Interviewer: What is the target, and where does the binder sit?

Designer: It is a response regulator receiver domain-containing protein from Halorubellaceae, possibly just one domain of it. The site is mostly helices and loops, with both charged and hydrophobic side chains. The binder is an 84-residue minibinder that faces it with two helices and the loop between them.

Interviewer: The target sequence is: MSEGTNVLVVEDNTELASLYSSWLGAEWAVTSVSDGDEAVEAVTSETEIIVLDRRLPGRSGDEVLERVRADGYDCQVVIVTAVEPDFDIIEMGFDDYLVKPVDRETLNRCLERLQRRSEYDAELREYYAQVSKKAVLEARKPEPELRNSEEYRQLEERVAAQADRADSLLDELFESGSDVQLFHGLLGGHAGTAN

The starting binder is: SLLTAAEREEARIRVAKGLDFAYEELKGRRPDFSSSDKERIRIMVAKLVIARGQLSKSPGKADAADYEVLFREIDDFEAWLESK

Backbone model:
Amino acid sequence: MSEGTNVLVVEDNTELASLYSSWLGAEWAVTSVSDGDEAVEAVTSETEIIVLDRRLPGRSGDEVLERVRADGYDCQVVIVTAVEPDFDIIEMGFDDYLVKPVDRETLNRCLERLQRRSEYDAELREYYAQVSKKAVLEARKPEPELRNSEEYRQLEERVAAQADRADSLLDELFESGSDVQLFHGLLGGHAGTAN
Amino acid sequence: SLLTAAEREEARIRVAKGLDFAYEELKGRRPDFSSSDKERIRIMVAKLVIARGQLSKSPGKADAADYEVLFREIDDFEAWLESK
């Protein structure tokens, strides 16, 4: 069992990759690779966050990201690179963009925010799936049949618990982020320094 | 049919604005919402979160009919919240 969130660092400078691993500590299960082809091979369904440089030997970070998304992975991706953002980032499927140099606190805050957002997103997706099933049953089953079904009762309990968890996660997002973080996206391209 | 690149950019803006609006209302008025109001808000936020993820991670799979429905739902949701 992993002791932390699985993070793949894709960085050709091995000293910098080691530094990122040191900064992240034991809370994160960090693995690093030094080129884009290795990165594509290393990504699995258990990979939760990718820290990705755009400039890599061989297959570029842009190509790695494109391939990871084409393969259907929905892991969180933060670009960490010396390359200044340009209009080319508009169609890129990353979740955050950090321009080098980055420090320990910036990297940790970024990964923590991505982890919480991923947890909230996953909980809301599951909540919506369960609410949809509940709605289908309610539309097609008579009330006495619903009331007498243990399966329906358990679904009701799951929906209520998921609503409570979603509310709690949202409260954490309001507390941990500034209003700026909640309302900022990557809209408008190169203005990502506000994070 | 699938959204064009221009339509995907419009969708990203619409979804982000919808989320900002919902979060502001939740932050400011959450204790005043009934259980049924909260359920409606959670469903809308979930749909927006799902759409944001698709537009970020699988934009080439964004179906135009799905987003047409979503845009109407965002408009209805915003109007409903403003009427509260």

How much of what follows is measured?

Designer: None: structures and effects on binding alike are computed, so treat them as plausible guesses. Each design changes the incumbent, the best binder so far, and is compared with it.

Interviewer: Does binding survive K27F with R42K intact?

Designer: No, it is predicted to weaken sharply. The binder's R42 lies against target Y127 and A163 and forms a salt bridge with D167, while its K27 only grazes target F174. The variant cannot be placed reliably. Lysine keeps the charge but may lack arginine's reach, though either change could be responsible.

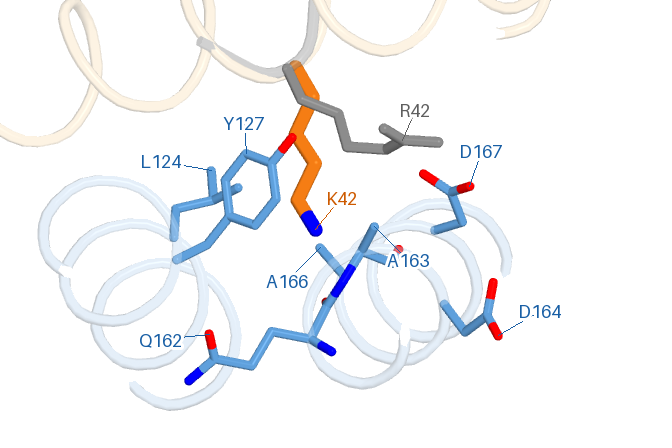
R42K laid onto the incumbent's pose near target Y127, A163 and D167, with the old side chain gray, the new one orange and target residues blue. Dashes in these pictures mark polar contacts in a single prediction; the text follows the consensus of the predictions, so the two can differ.

Interviewer: How do you rate V49D?

Designer: Very harmful to predicted binding. V49, on the binder's second helix, rests against target D121, and with aspartate no dependable pose emerges. Putting one acid against another probably causes repulsion.

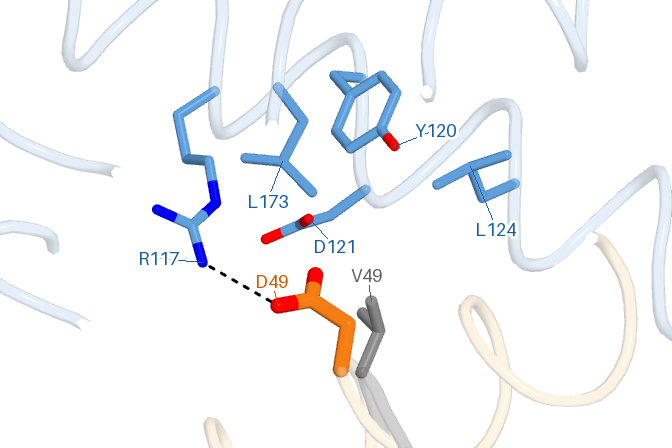
V49D with target R117, Y120, D121, L124 and L173.

Interviewer: Does R42E leave binding unchanged?

Designer: No, predicted binding drops steeply. The charge that paired with target D167 is reversed, and the binder finds no convincing placement. This change comes alone, so position 42 matters in itself, presumably in part through that salt bridge.

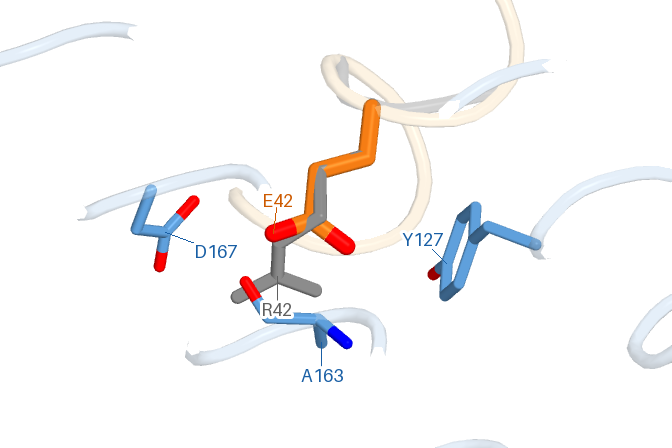
R42E laid onto the incumbent's pose, with target Y127, A163 and D167.

Interviewer: If S56T goes in, is the complex more or less stable?

Designer: Much more stable, as modelled, and this becomes the incumbent. Serine hardly reaches target G93, whereas threonine sits against it. Glycine leaves its backbone exposed, and the added methyl group plausibly fills the space above it. The binder's Y23 also gains contact with target F183.

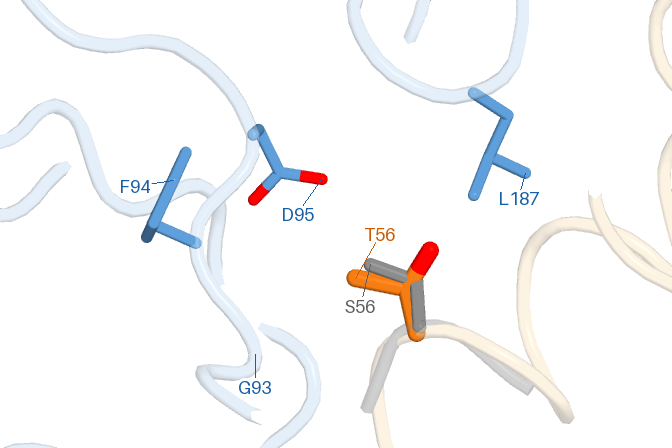
S56T with target G93, F94, D95 and L187.

Interviewer: Is L19N with A46V worth pursuing?

Designer: No, it is expected to bind far worse. Binder residue 19 moves from target F183 to F174, and residue 46 keeps target L124 but trades Y128 for Y127 and L170. The binder shifts, and its R30 loses a salt bridge to target D167. Valine may crowd a snug spot, or asparagine may suit aromatic neighbours poorly; the two cannot be separated here.

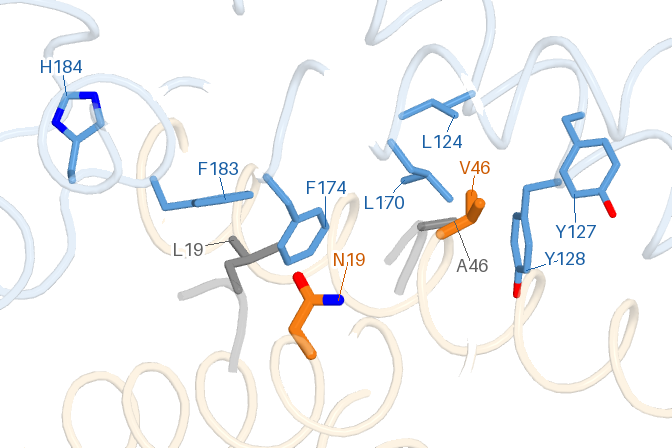
A46V and L19N with target residues including L124, Y128, F174 and F183.

Interviewer: With R52N, would the binder hold on more firmly?

Designer: No, far less firmly, by prediction. The binder's R52 sits close to the like charge of target R117, but it also forms a salt bridge with target D121 and hydrogen bonds to the backbone of L182 and F183. Asparagine merely brushes R117. The long side chain's bonds apparently outweigh any repulsion.

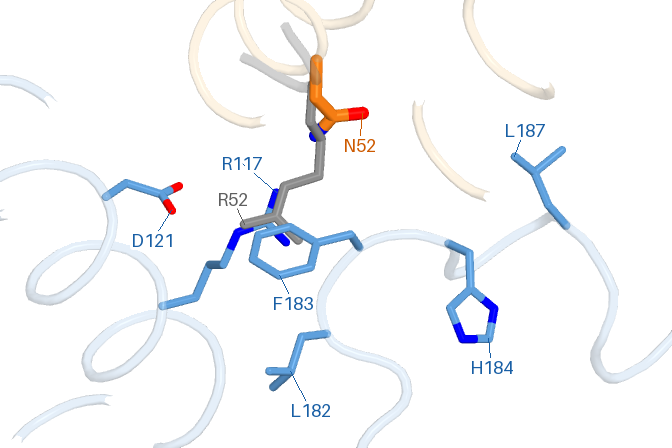
R52N with target residues including R117, D121, L182 and F183.

Interviewer: Does binding come through P31Y and R42I intact?

Designer: No, the modelled binding weakens greatly. Binder position 31 has no lasting target contact either way. Isoleucine at 42 touches target Y127 and L170 but gives up the hydrogen bond to Y127 and the salt bridge to D167. That loss is the likelier cause, although replacing a loop proline could matter too.

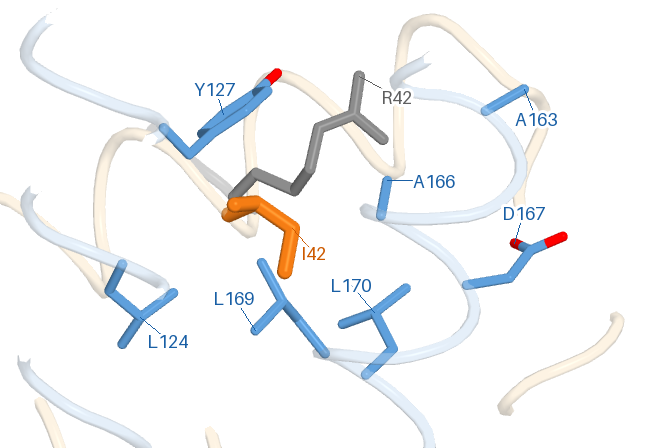
R42I with target residues including Y127, D167 and L170.

Interviewer: What is your rating of E9F with Y23A?

Designer: Beneficial, most likely: predicted binding improves, and both join the incumbent. The binder's E9 only skims target I90, while F9 nestles against I90, F183 and L187, a hydrophobic patch that should suit it. Binder residue 23 gives up target F174, D179 and F183 for a faint touch of L170. The pose moves, and the binder's R12 gains hydrogen bonds to the target backbone at M92 and F94. Neither change can take sole credit.

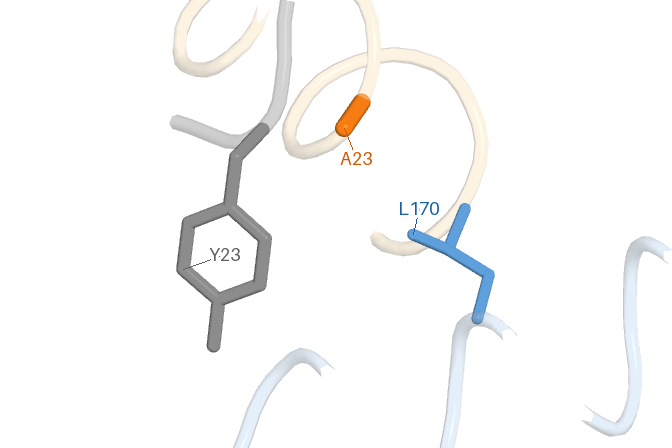
Y23A with target L170, the old binder laid onto the new pose.

Interviewer: Do R30Y and K57H leave binding as it is?

Designer: No, computed binding goes up, and this is the new incumbent. Binder residue 30 exchanges a salt bridge with target D171 for a hydrogen bond to D167 and packing against L170 and F174. At 57, histidine hydrogen bonds to target R69, D74 and D95, where lysine had a salt bridge to D74. A ring that both donates and accepts hydrogen bonds may suit those mixed charges. The binder's loop also gains contact with target E175, but the improvement belongs to the pair.

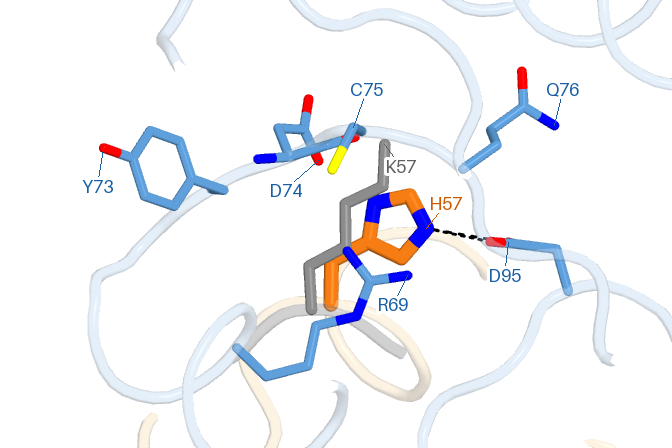
K57H with target residues including R69, D74 and D95.

Interviewer: Would I50D make the complex more or less stable?

Designer: Far less stable, in the prediction. The binder's I50 lies against target R125 and Y128, and the aspartate variant has no trustworthy pose. A nearby arginine might seem to invite an acid, but this spot appears to need nonpolar packing.

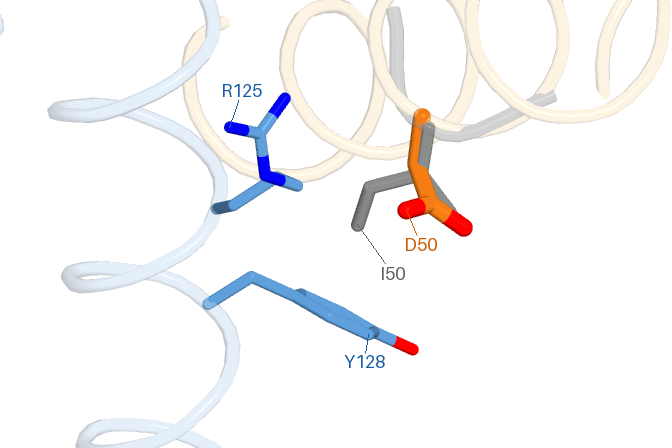
I50D laid onto the incumbent's pose, with target R125 and Y128.

Interviewer: Is the design with R42V and R52Y worth following up?

Designer: No, its predicted binding is much worse. Valine at 42 keeps only packing against target Y127. Tyrosine at 52 hydrogen bonds to target D179 but loses the salt bridge to D121. The binder shifts and its loop lets go of target E175. Losing either arginine could account for this.

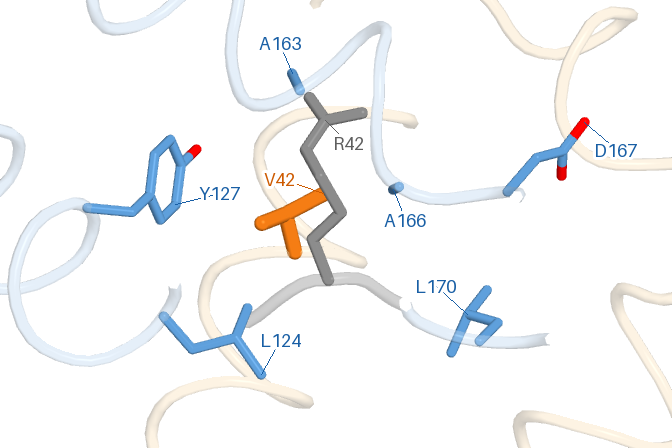
R42V with target residues including Y127, A163 and D167.

Interviewer: Would A5K give a firmer hold?

Designer: No, the expected hold is about as firm as before, so the incumbent stays. Both side chains touch target E91, and lysine adds a salt bridge to it. Such a bridge may only repay the cost of taking its charges out of water.

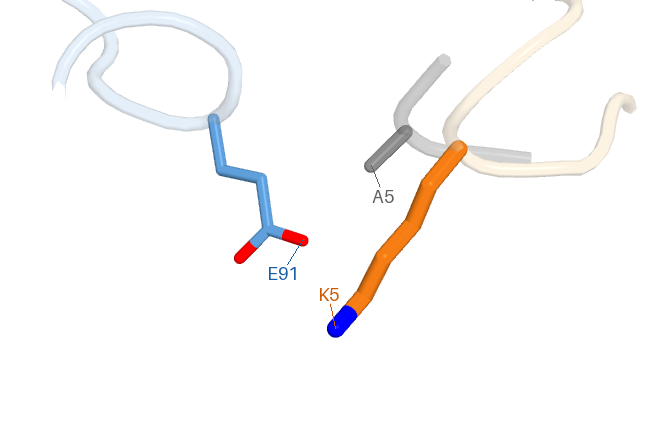
A5K with target E91.

Interviewer: Does binding survive R42F together with H57R?

Designer: No, it is computed to weaken severely. Phenylalanine at 42 packs against target L124, Y127, Y128 and L170 but cannot make arginine's polar bonds. Arginine at 57 forms salt bridges with target D74 and D95, yet brings a positive charge near R69. Either may hurt, and the binder's loop also loses target E175.

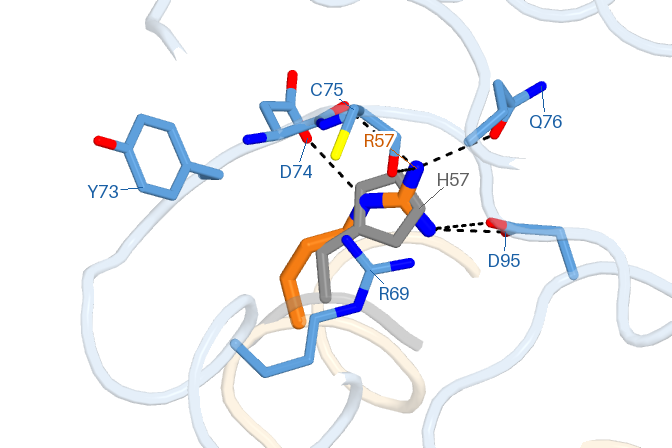
H57R with target residues including R69, D74, Q76 and D95.

Interviewer: How does K47E rate?

Designer: Neutral, most likely, going by the prediction, and it is not kept. Both residues lie against target Y128, and glutamate adds a hydrogen bond to it. The sign of the charge seems unimportant here.

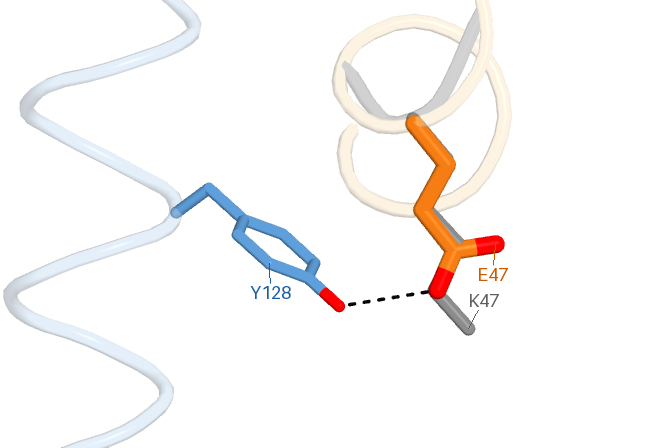
K47E with target Y128.

Interviewer: Is binding unchanged by A23I with L26H?

Designer: No, predicted binding goes down. In the incumbent, both binder positions touch target F174. Isoleucine keeps that contact, but histidine moves to target L170, the binder's Y30 loses F174, and its loop loses target E175. Extra bulk at 23 or polarity at 26 may disturb the cluster around that ring.

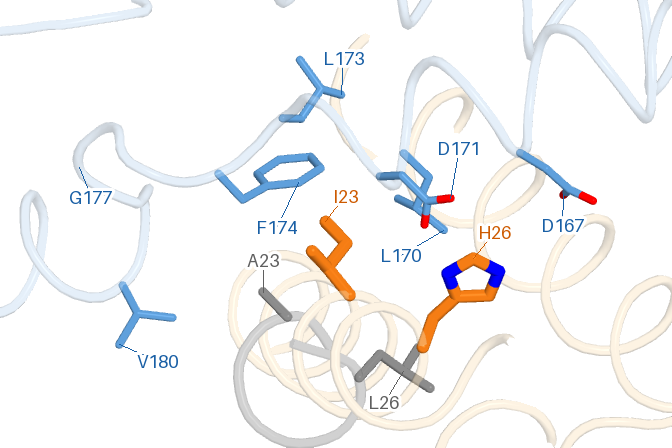
A23I and L26H with target residues including L170 and F174.

Interviewer: With K38R, is the complex more or less stable?

Designer: About equally stable, as modelled, so the incumbent stands. Lysine scarcely meets target D167, while arginine forms a salt bridge with it. The binder's R42 and Y30 already engage that acid, so another partner may add little.

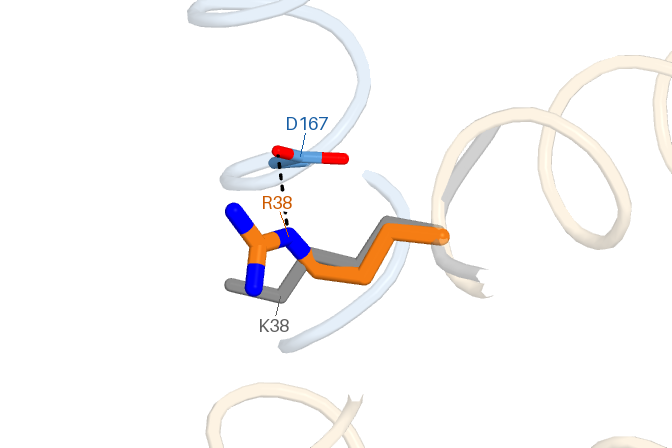
K38R with target D167.

Interviewer: Is A16L worth pursuing?

Designer: No, it is predicted to bind far worse. The binder's A16 fits against target L182, but leucine has no consistent target contact. The binder is displaced, and its A5, F9 and R12 lose contacts with target E91, I90 and M92, respectively. The larger side chain probably does not fit the original arrangement.

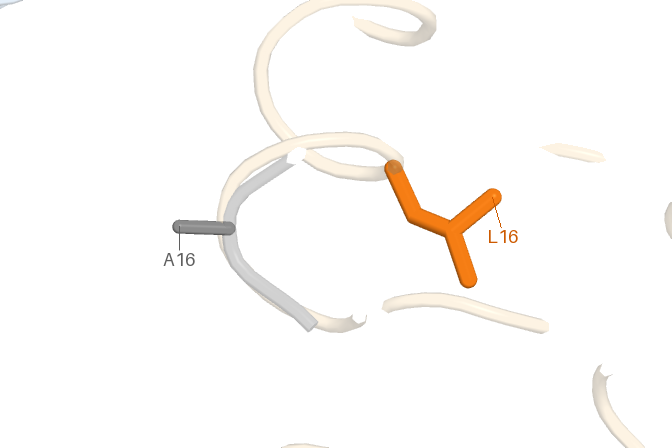
A16L, with the old binder laid onto the new pose and no target residue close enough to draw.

Interviewer: Would the binder grip more firmly with K47V?

Designer: No, about as firmly as before, by prediction, and lysine stays. Valine still touches target Y128, as lysine and glutamate do, which suggests a tolerant position. The binder's K27 gains contact with target F174, to no evident benefit.

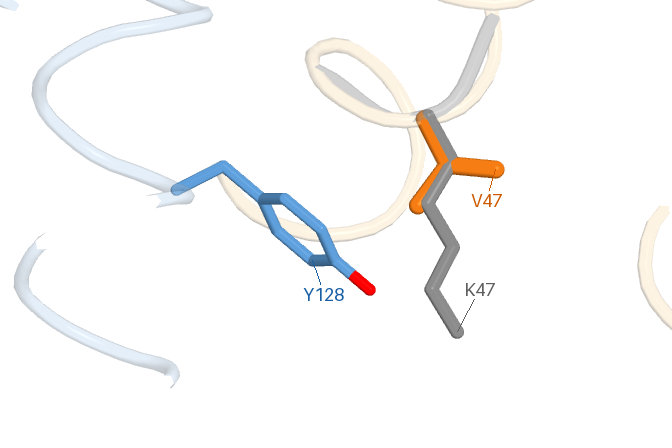
K47V with target Y128.

Interviewer: Which design is best overall?

Designer: The one carrying S56T, E9F, Y23A, R30Y and K57H. It is predicted to bind far better than the start, with a confidently modelled interface. Its sequence is: SLLTAAERFEARIRVAKGLDFAAEELKGRYPDFSSSDKERIRIMVAKLVIARGQLTHSPGKADAADYEVLFREIDDFEAWLESK

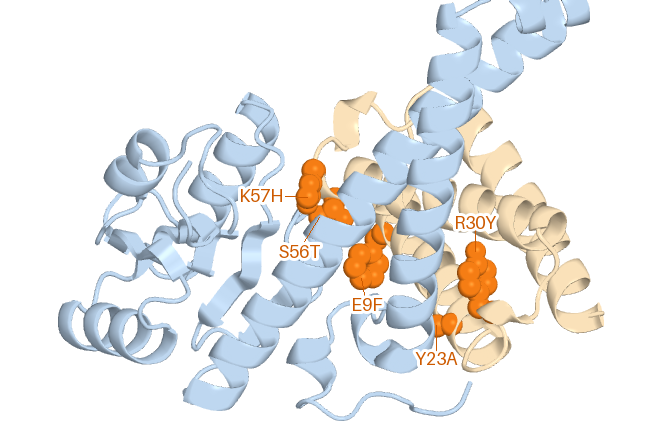
The whole final complex, with the target pale blue, the binder pale orange and side chains that differ from the start as orange spheres.

Interviewer: What does this target want from a binder?

Designer: On the binder's second helix, the predictions favor arginine at 42, facing target Y127 and D167, and at 52, facing target D121. Every design that replaces either fares far worse. Between them they favor nonpolar residues, binder A46, V49 and I50, against the target helix running from D121 to Y128. Threonine at 56, against target G93, is the one gain traceable to a single change.

They also favor phenylalanine at 9 against target I90 and F183 together with alanine at 23, and tyrosine at 30 against target D167, L170 and F174 together with histidine at 57 among target R69, D74 and D95. That evidence comes in pairs, as does the case for keeping the binder's L19, L26 and A46.

The predictions argue against acids at binder positions 42, 49 and 50, and against bulk at 16. Position 47 accepts varied side chains, and extra salt bridges from 5 or 38 bring no clear gain in expected binding.